The target is the ubiquitin-like modifier HUB1 from Dothideomycetes: MIIVTVNDRLGTKAQIPCLASDSVKAFKAMVAAHIGRAPHEIMLKRQGERPFKDVLSLEDYGVSHGVQLDLELDTGD

The starting binder is an antibody Fv: VH: QVQLVQSGAEVKKPGASVKVSCKAFGYTSSIVRIHWVRQAPGQGLEWVGWINMNRDDTRYAQKFQGRVTMTRDTSISTAYMELSRLRSDDTAVYYCARTDTTLAFSLGSWGQGTMVTVSS VL: DIQMTQSPSSVSASVGDRVTIACQASQYVYYFVNWYQQRPGKAPQLLIYAVIFLASGVPSRFSGSGSGTDFTLTINSLQPEDFATYYCQQNGYSPYTFGGGTKLEIK

The site on HUB1 spans a strand around A14 to P17, the neighboring M1, I3 and L19, and a helix carrying M30, H34 and I35. Antibody residues are marked heavy or light and numbered sequentially along each chain. Every structure and binding outcome here is computed; none is measured.

## Candidate 1: light Y49S

Light Y49, a framework residue, only grazes target Q15. What does light Y49S do to binding?

Result: The predicted effect is strongly negative. No reliable pose emerges, so the ring may support the nearby binding loops.

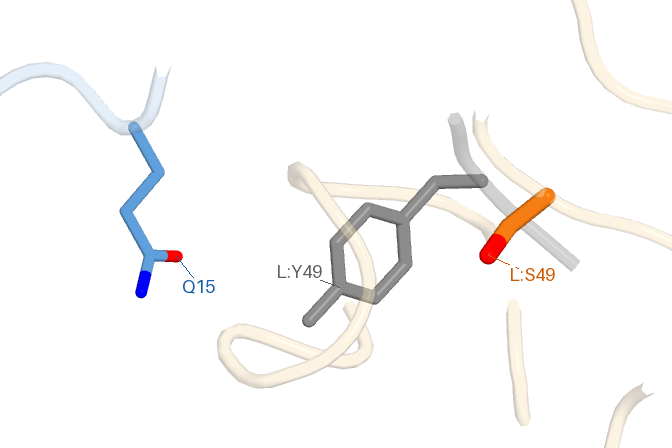
Light Y49S beside target Q15, with the old side chain gray, the new one orange and the target blue. The close-ups each come from a single predicted structure, whose polar contacts are dashed; the text follows the consensus of the predictions, so the two can differ.

## Candidate 2: light S94L

Light S94, in CDR-L3, makes no lasting contact with HUB1. Does light S94L disrupt association?

Result: Yes, modelled association weakens. Leucine makes no lasting contact either, so the contacts leave this loss unexplained.

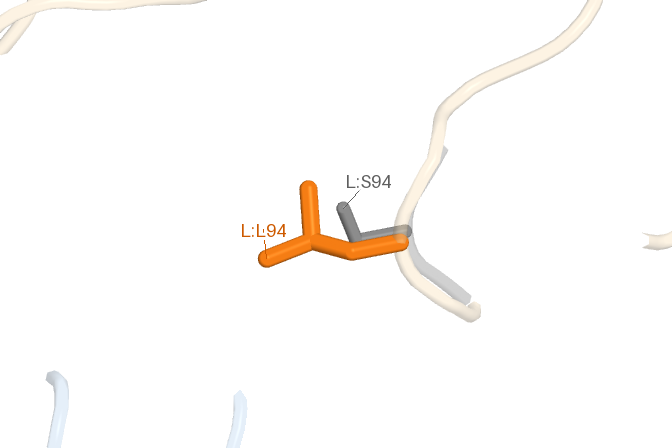
Light S94L, with no target residue close enough to draw.

## Candidate 3: heavy A104R

Heavy A104, in CDR-H3, rests against target P17. Is heavy A104R expected to increase affinity?

Result: No, a large decrease is expected. The antibody cannot be placed with confidence, perhaps because a long, charged side chain does not fit where a methyl group sits.

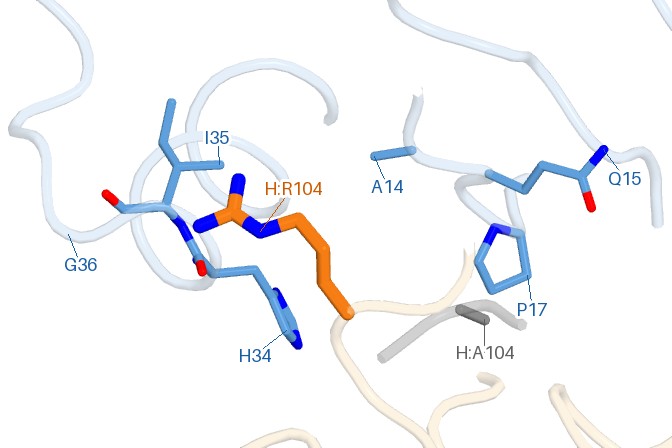
Heavy A104R laid onto the earlier pose, among target A14, Q15, P17, H34, I35 and G36.

## Candidate 4: light Y49L

This replacement puts leucine in place of the framework tyrosine that skims target Q15. Is binding preserved with light Y49L?

Result: No, predicted binding falls sharply, and the pose is uncertain. With serine and leucine both failing, the position seems to need tyrosine's shape or chemistry beyond simple hydrophobicity.

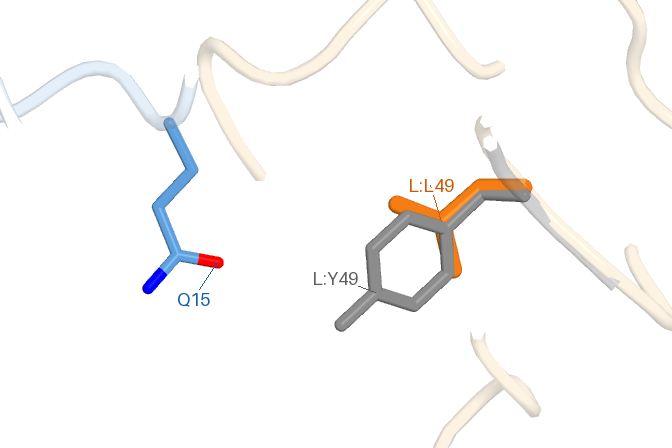
Light Y49L laid onto the earlier pose, beside target Q15.

## Candidate 5: light F32I

Light F32, in CDR-L1, bridges target P17 on the strand and M30 and H34 on the helix. Would light F32I be a step backward?

Result: Yes, computed binding is far worse, with no dependable pose. A smaller, branched side chain probably cannot span that gap.

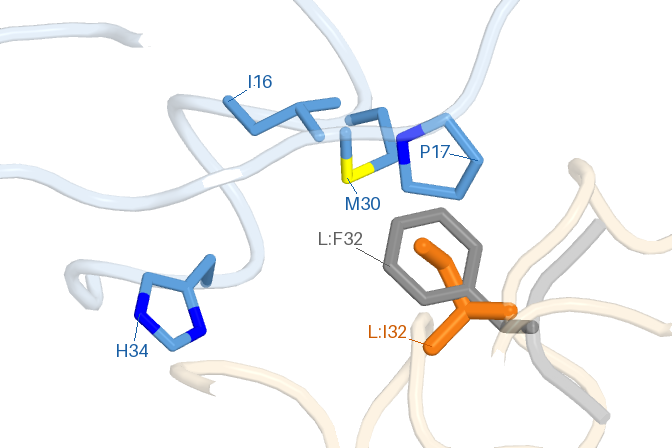
Light F32I among target I16, P17, M30 and H34.

## Candidate 6: light G92Y

Light G92, in CDR-L3, just brushes target H34. What is the effect of light G92Y?

Result: Negative, by prediction. Tyrosine reaches target A33 and the pose shifts. Light Y31 gains a hydrogen bond to target D22, but light N91 loses its backbone bond to target H34. The added bulk may push the antibody out of a better fit.

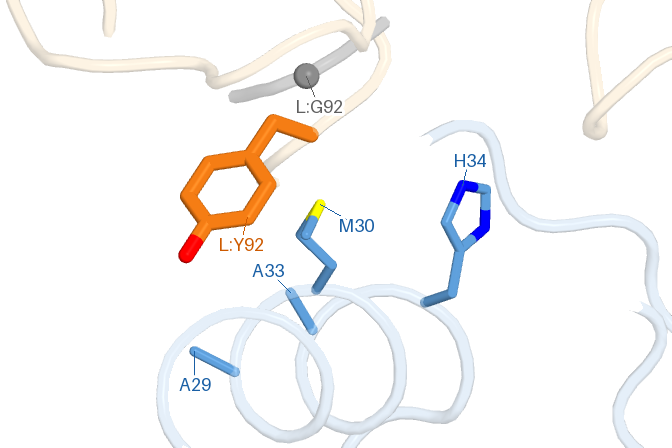
Light G92Y near target A29, M30, A33 and H34.

## Candidate 7: light F32W

Here tryptophan replaces the phenylalanine lying against target P17, M30 and H34. Does light F32W disrupt association?

Result: No, predicted association improves, and this becomes the current lead. Tryptophan keeps those partners and adds target I16, although light Y30 and Y31 let go of target M30 and P17, respectively. Given isoleucine's failure, a broad aromatic ring likely fills the space between strand and helix best.

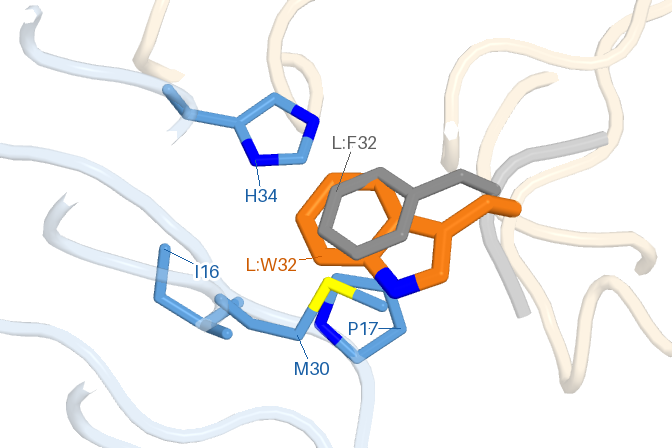
Light F32W among target I16, P17, M30 and H34.

## Candidate 8: heavy F105Y

In the current lead, heavy F105 of CDR-H3 nestles among target A14, I16, H34 and I35. Should heavy F105Y raise affinity?

Result: No, a steep drop is expected. Tyrosine loses target I16 and I35, while heavy R33 and R55 lose hydrogen bonds to the target backbone. The added hydroxyl is probably costly to bury in this largely nonpolar pocket.

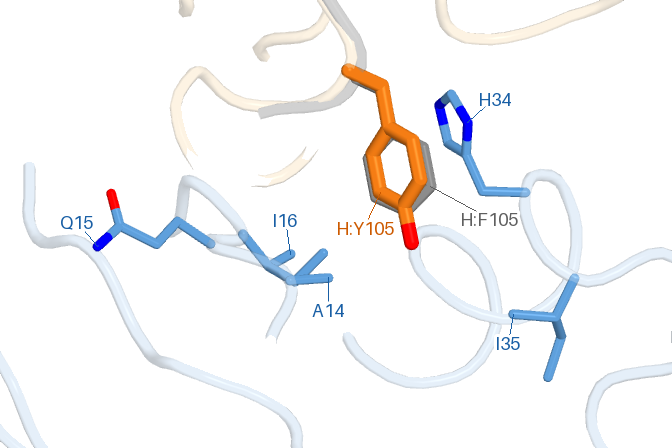
Heavy F105Y among target A14, Q15, I16, H34 and I35.

## Candidate 9: light Y31T

Light Y31, in CDR-L1, leans on target M1 and L19. Is binding preserved with light Y31T?

Result: No, modelled binding is reduced. Threonine keeps those partners and hydrogen-bonds to the backbone of target P17 and C18, so the contacts do not explain the decline.

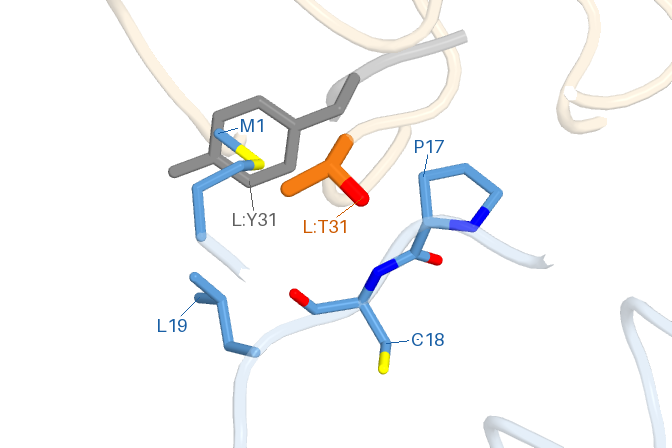
Light Y31T beside target M1, P17, C18 and L19.

## Candidate 10: light N91T

Light N91, in CDR-L3, hydrogen-bonds through its backbone to target H34. Would light N91T set the binder back?

Result: Yes, predicted binding worsens greatly, and no trustworthy pose remains. Threonine branches close to the backbone and may distort the loop that presents this bond.

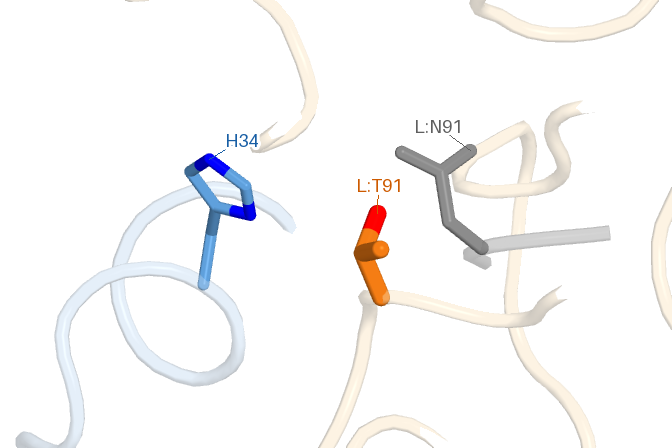
Light N91T beside target H34.

## Candidate 11: light Y31S

Serine now replaces the tyrosine touching target M1 and L19. How does light Y31S affect predicted binding?

Result: Neutral, and the current lead stays. Serine touches target M1, P17 and C18, while light Y30 picks up target A26 and M30. These adjustments may offset the missing ring.

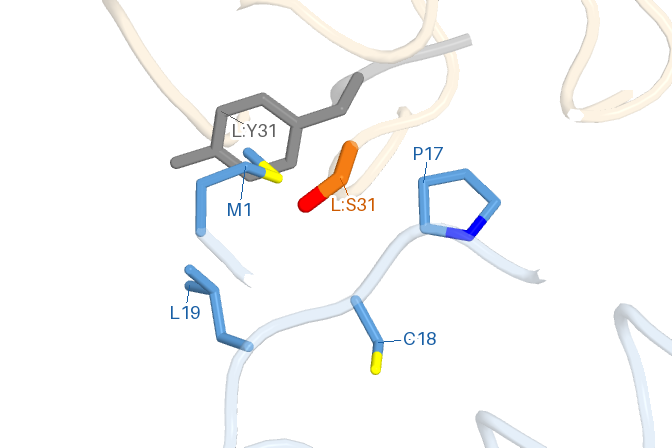
Light Y31S beside target M1, P17, C18 and L19.

## Candidate 12: light F53I

Light F53, in CDR-L2, covers target M1 and I3. Does light F53I disrupt association?

Result: No, computed association strengthens, and the replacement joins light F32W in the current lead. Isoleucine keeps only target I3, and target P17 regains light Y31 while losing heavy A104. A smaller hydrophobic residue may let the neighboring loops settle better.

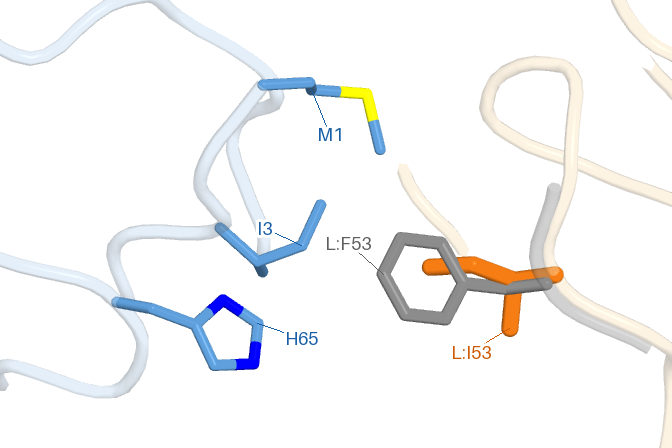
Light F53I near target M1, I3 and H65.

## Candidate 13: light Y31F

Light Y31 now touches target M1, P17 and L19. Is light Y31F, which removes its hydroxyl, expected to increase affinity?

Result: Yes, an increase is expected, and the current lead takes it on. Phenylalanine keeps those contacts and adds target C18, though heavy F105 slips off target I16. A wholly nonpolar ring plausibly suits this hydrophobic patch.

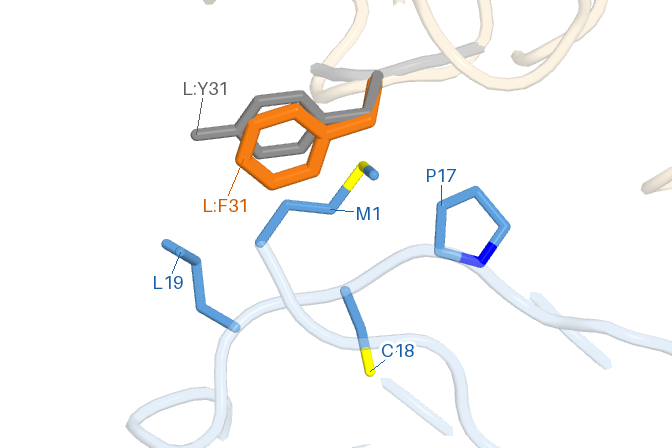
Light Y31F beside target M1, P17, C18 and L19.

## Candidate 14: heavy R55T

Heavy R55, in CDR-H2, hydrogen-bonds to the backbone of target G36 but sits near target R37, another positive charge. Is binding preserved with heavy R55T?

Result: Yes, predicted binding is essentially preserved, and the current lead stands. Threonine has no stable hold on HUB1. Losing the bond and relieving the repulsion may cancel out.

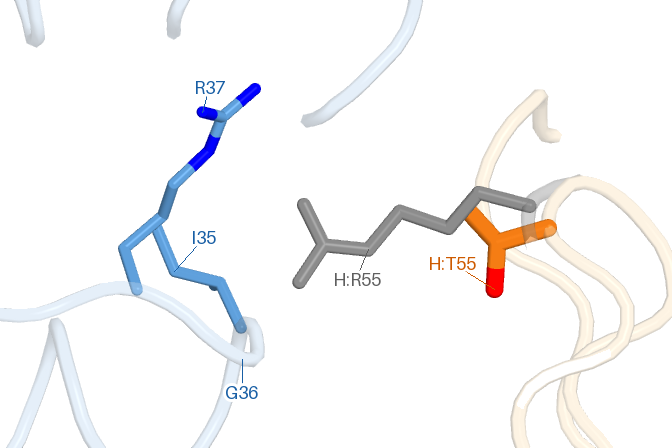
Heavy R55T near target I35, G36 and R37.

## Candidate 15: heavy R55N

Asparagine is another uncharged replacement for the arginine beside target G36 and R37. Would heavy R55N be a step backward?

Result: No, the prediction is more like standing still, so arginine stays. Asparagine also drops out of contact, consistent with the same trade-off.

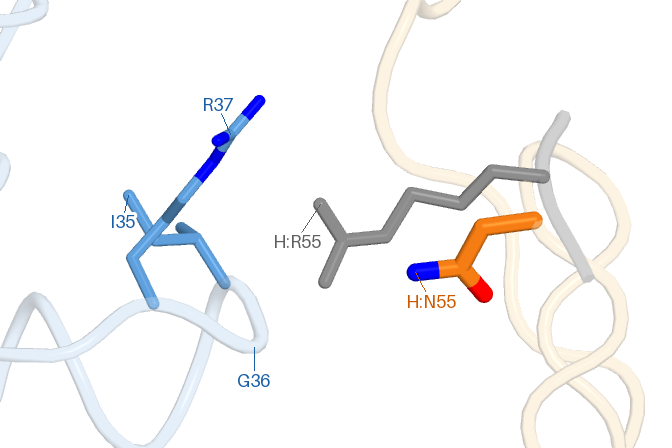
Heavy R55N near target I35, G36 and R37.

## Candidate 16: heavy S29V

Heavy S29, in CDR-H1, makes glancing contact with target T12. What is the effect of heavy S29V?

Result: The computed effect is neutral, and serine stays. Valine's contact is just as faint, suggesting that this position is peripheral.

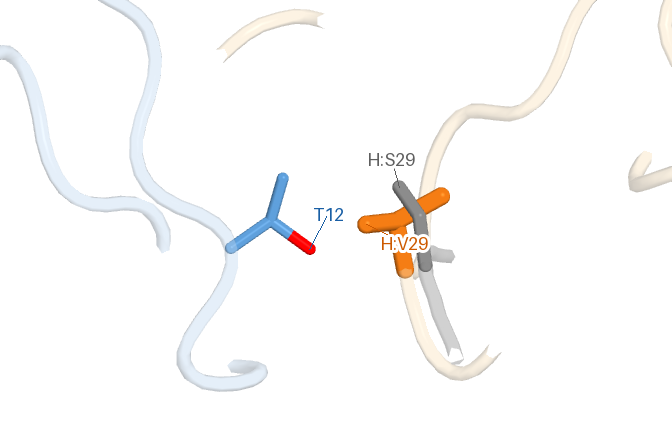
Heavy S29V beside target T12.

## Candidate 17: light F31H

Light F31 lies across target M1, P17, C18 and L19. Does light F31H disrupt association?

Result: Yes, modelled association is severely disrupted. Histidine hydrogen-bonds to target D22 but gives up P17 and C18. Light W32, light I53 and heavy F105 also lose target H34, I3 and I35, respectively. The polar ring seems to gain its bond at the expense of packing across the interface.

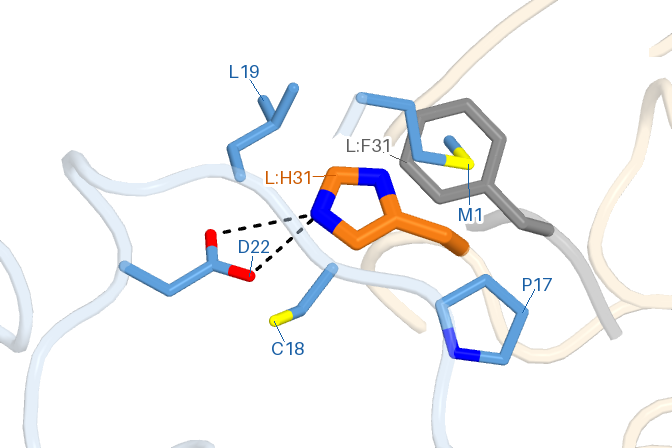
Light F31H among target M1, P17, C18, L19 and D22.

## What HUB1 wants from a binder

The best design is candidate 13, light F32W + F53I + Y31F, predicted to bind far better than the start and with a confidently modelled interface.

Its sequence: VH: QVQLVQSGAEVKKPGASVKVSCKAFGYTSSIVRIHWVRQAPGQGLEWVGWINMNRDDTRYAQKFQGRVTMTRDTSISTAYMELSRLRSDDTAVYYCARTDTTLAFSLGSWGQGTMVTVSS VL: DIQMTQSPSSVSASVGDRVTIACQASQYVYFWVNWYQQRPGKAPQLLIYAVIILASGVPSRFSGSGSGTDFTLTINSLQPEDFATYYCQQNGYSPYTFGGGTKLEIK

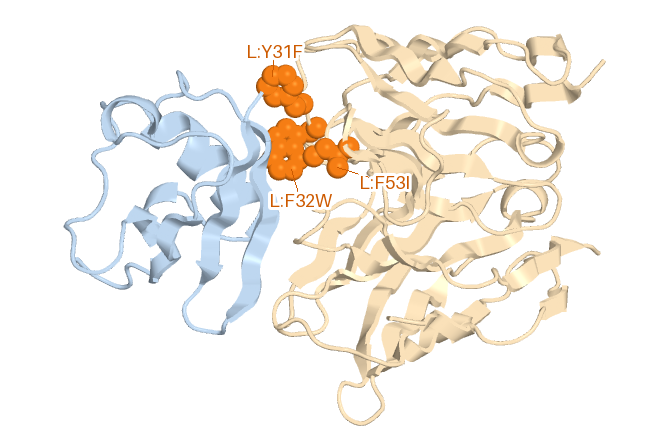
The final complex, with HUB1 pale blue, the antibody pale orange and the changed side chains as orange spheres.

The predictions favor well-fitted hydrophobic side chains across HUB1's strand and helix. That means tryptophan at light 32 to span target I16, P17, M30 and H34, and phenylalanine at heavy 105 against target A14, H34 and I35. Phenylalanine does best at light 31, though serine can match tyrosine, and isoleucine beats phenylalanine at light 53. Hydrogen bonds involving backbone atoms, from heavy R33, heavy T101 and light N91, surround this core.

The predictions also favor keeping light Y49, N91 and S94, and avoiding bulk at heavy 104 and light 92. They disfavor tyrosine at heavy 105 and histidine or threonine at light 31, where new hydrogen bonds accompany weaker modelled binding. Heavy 29 and 55 tolerate the replacements tried but offer no predicted gain.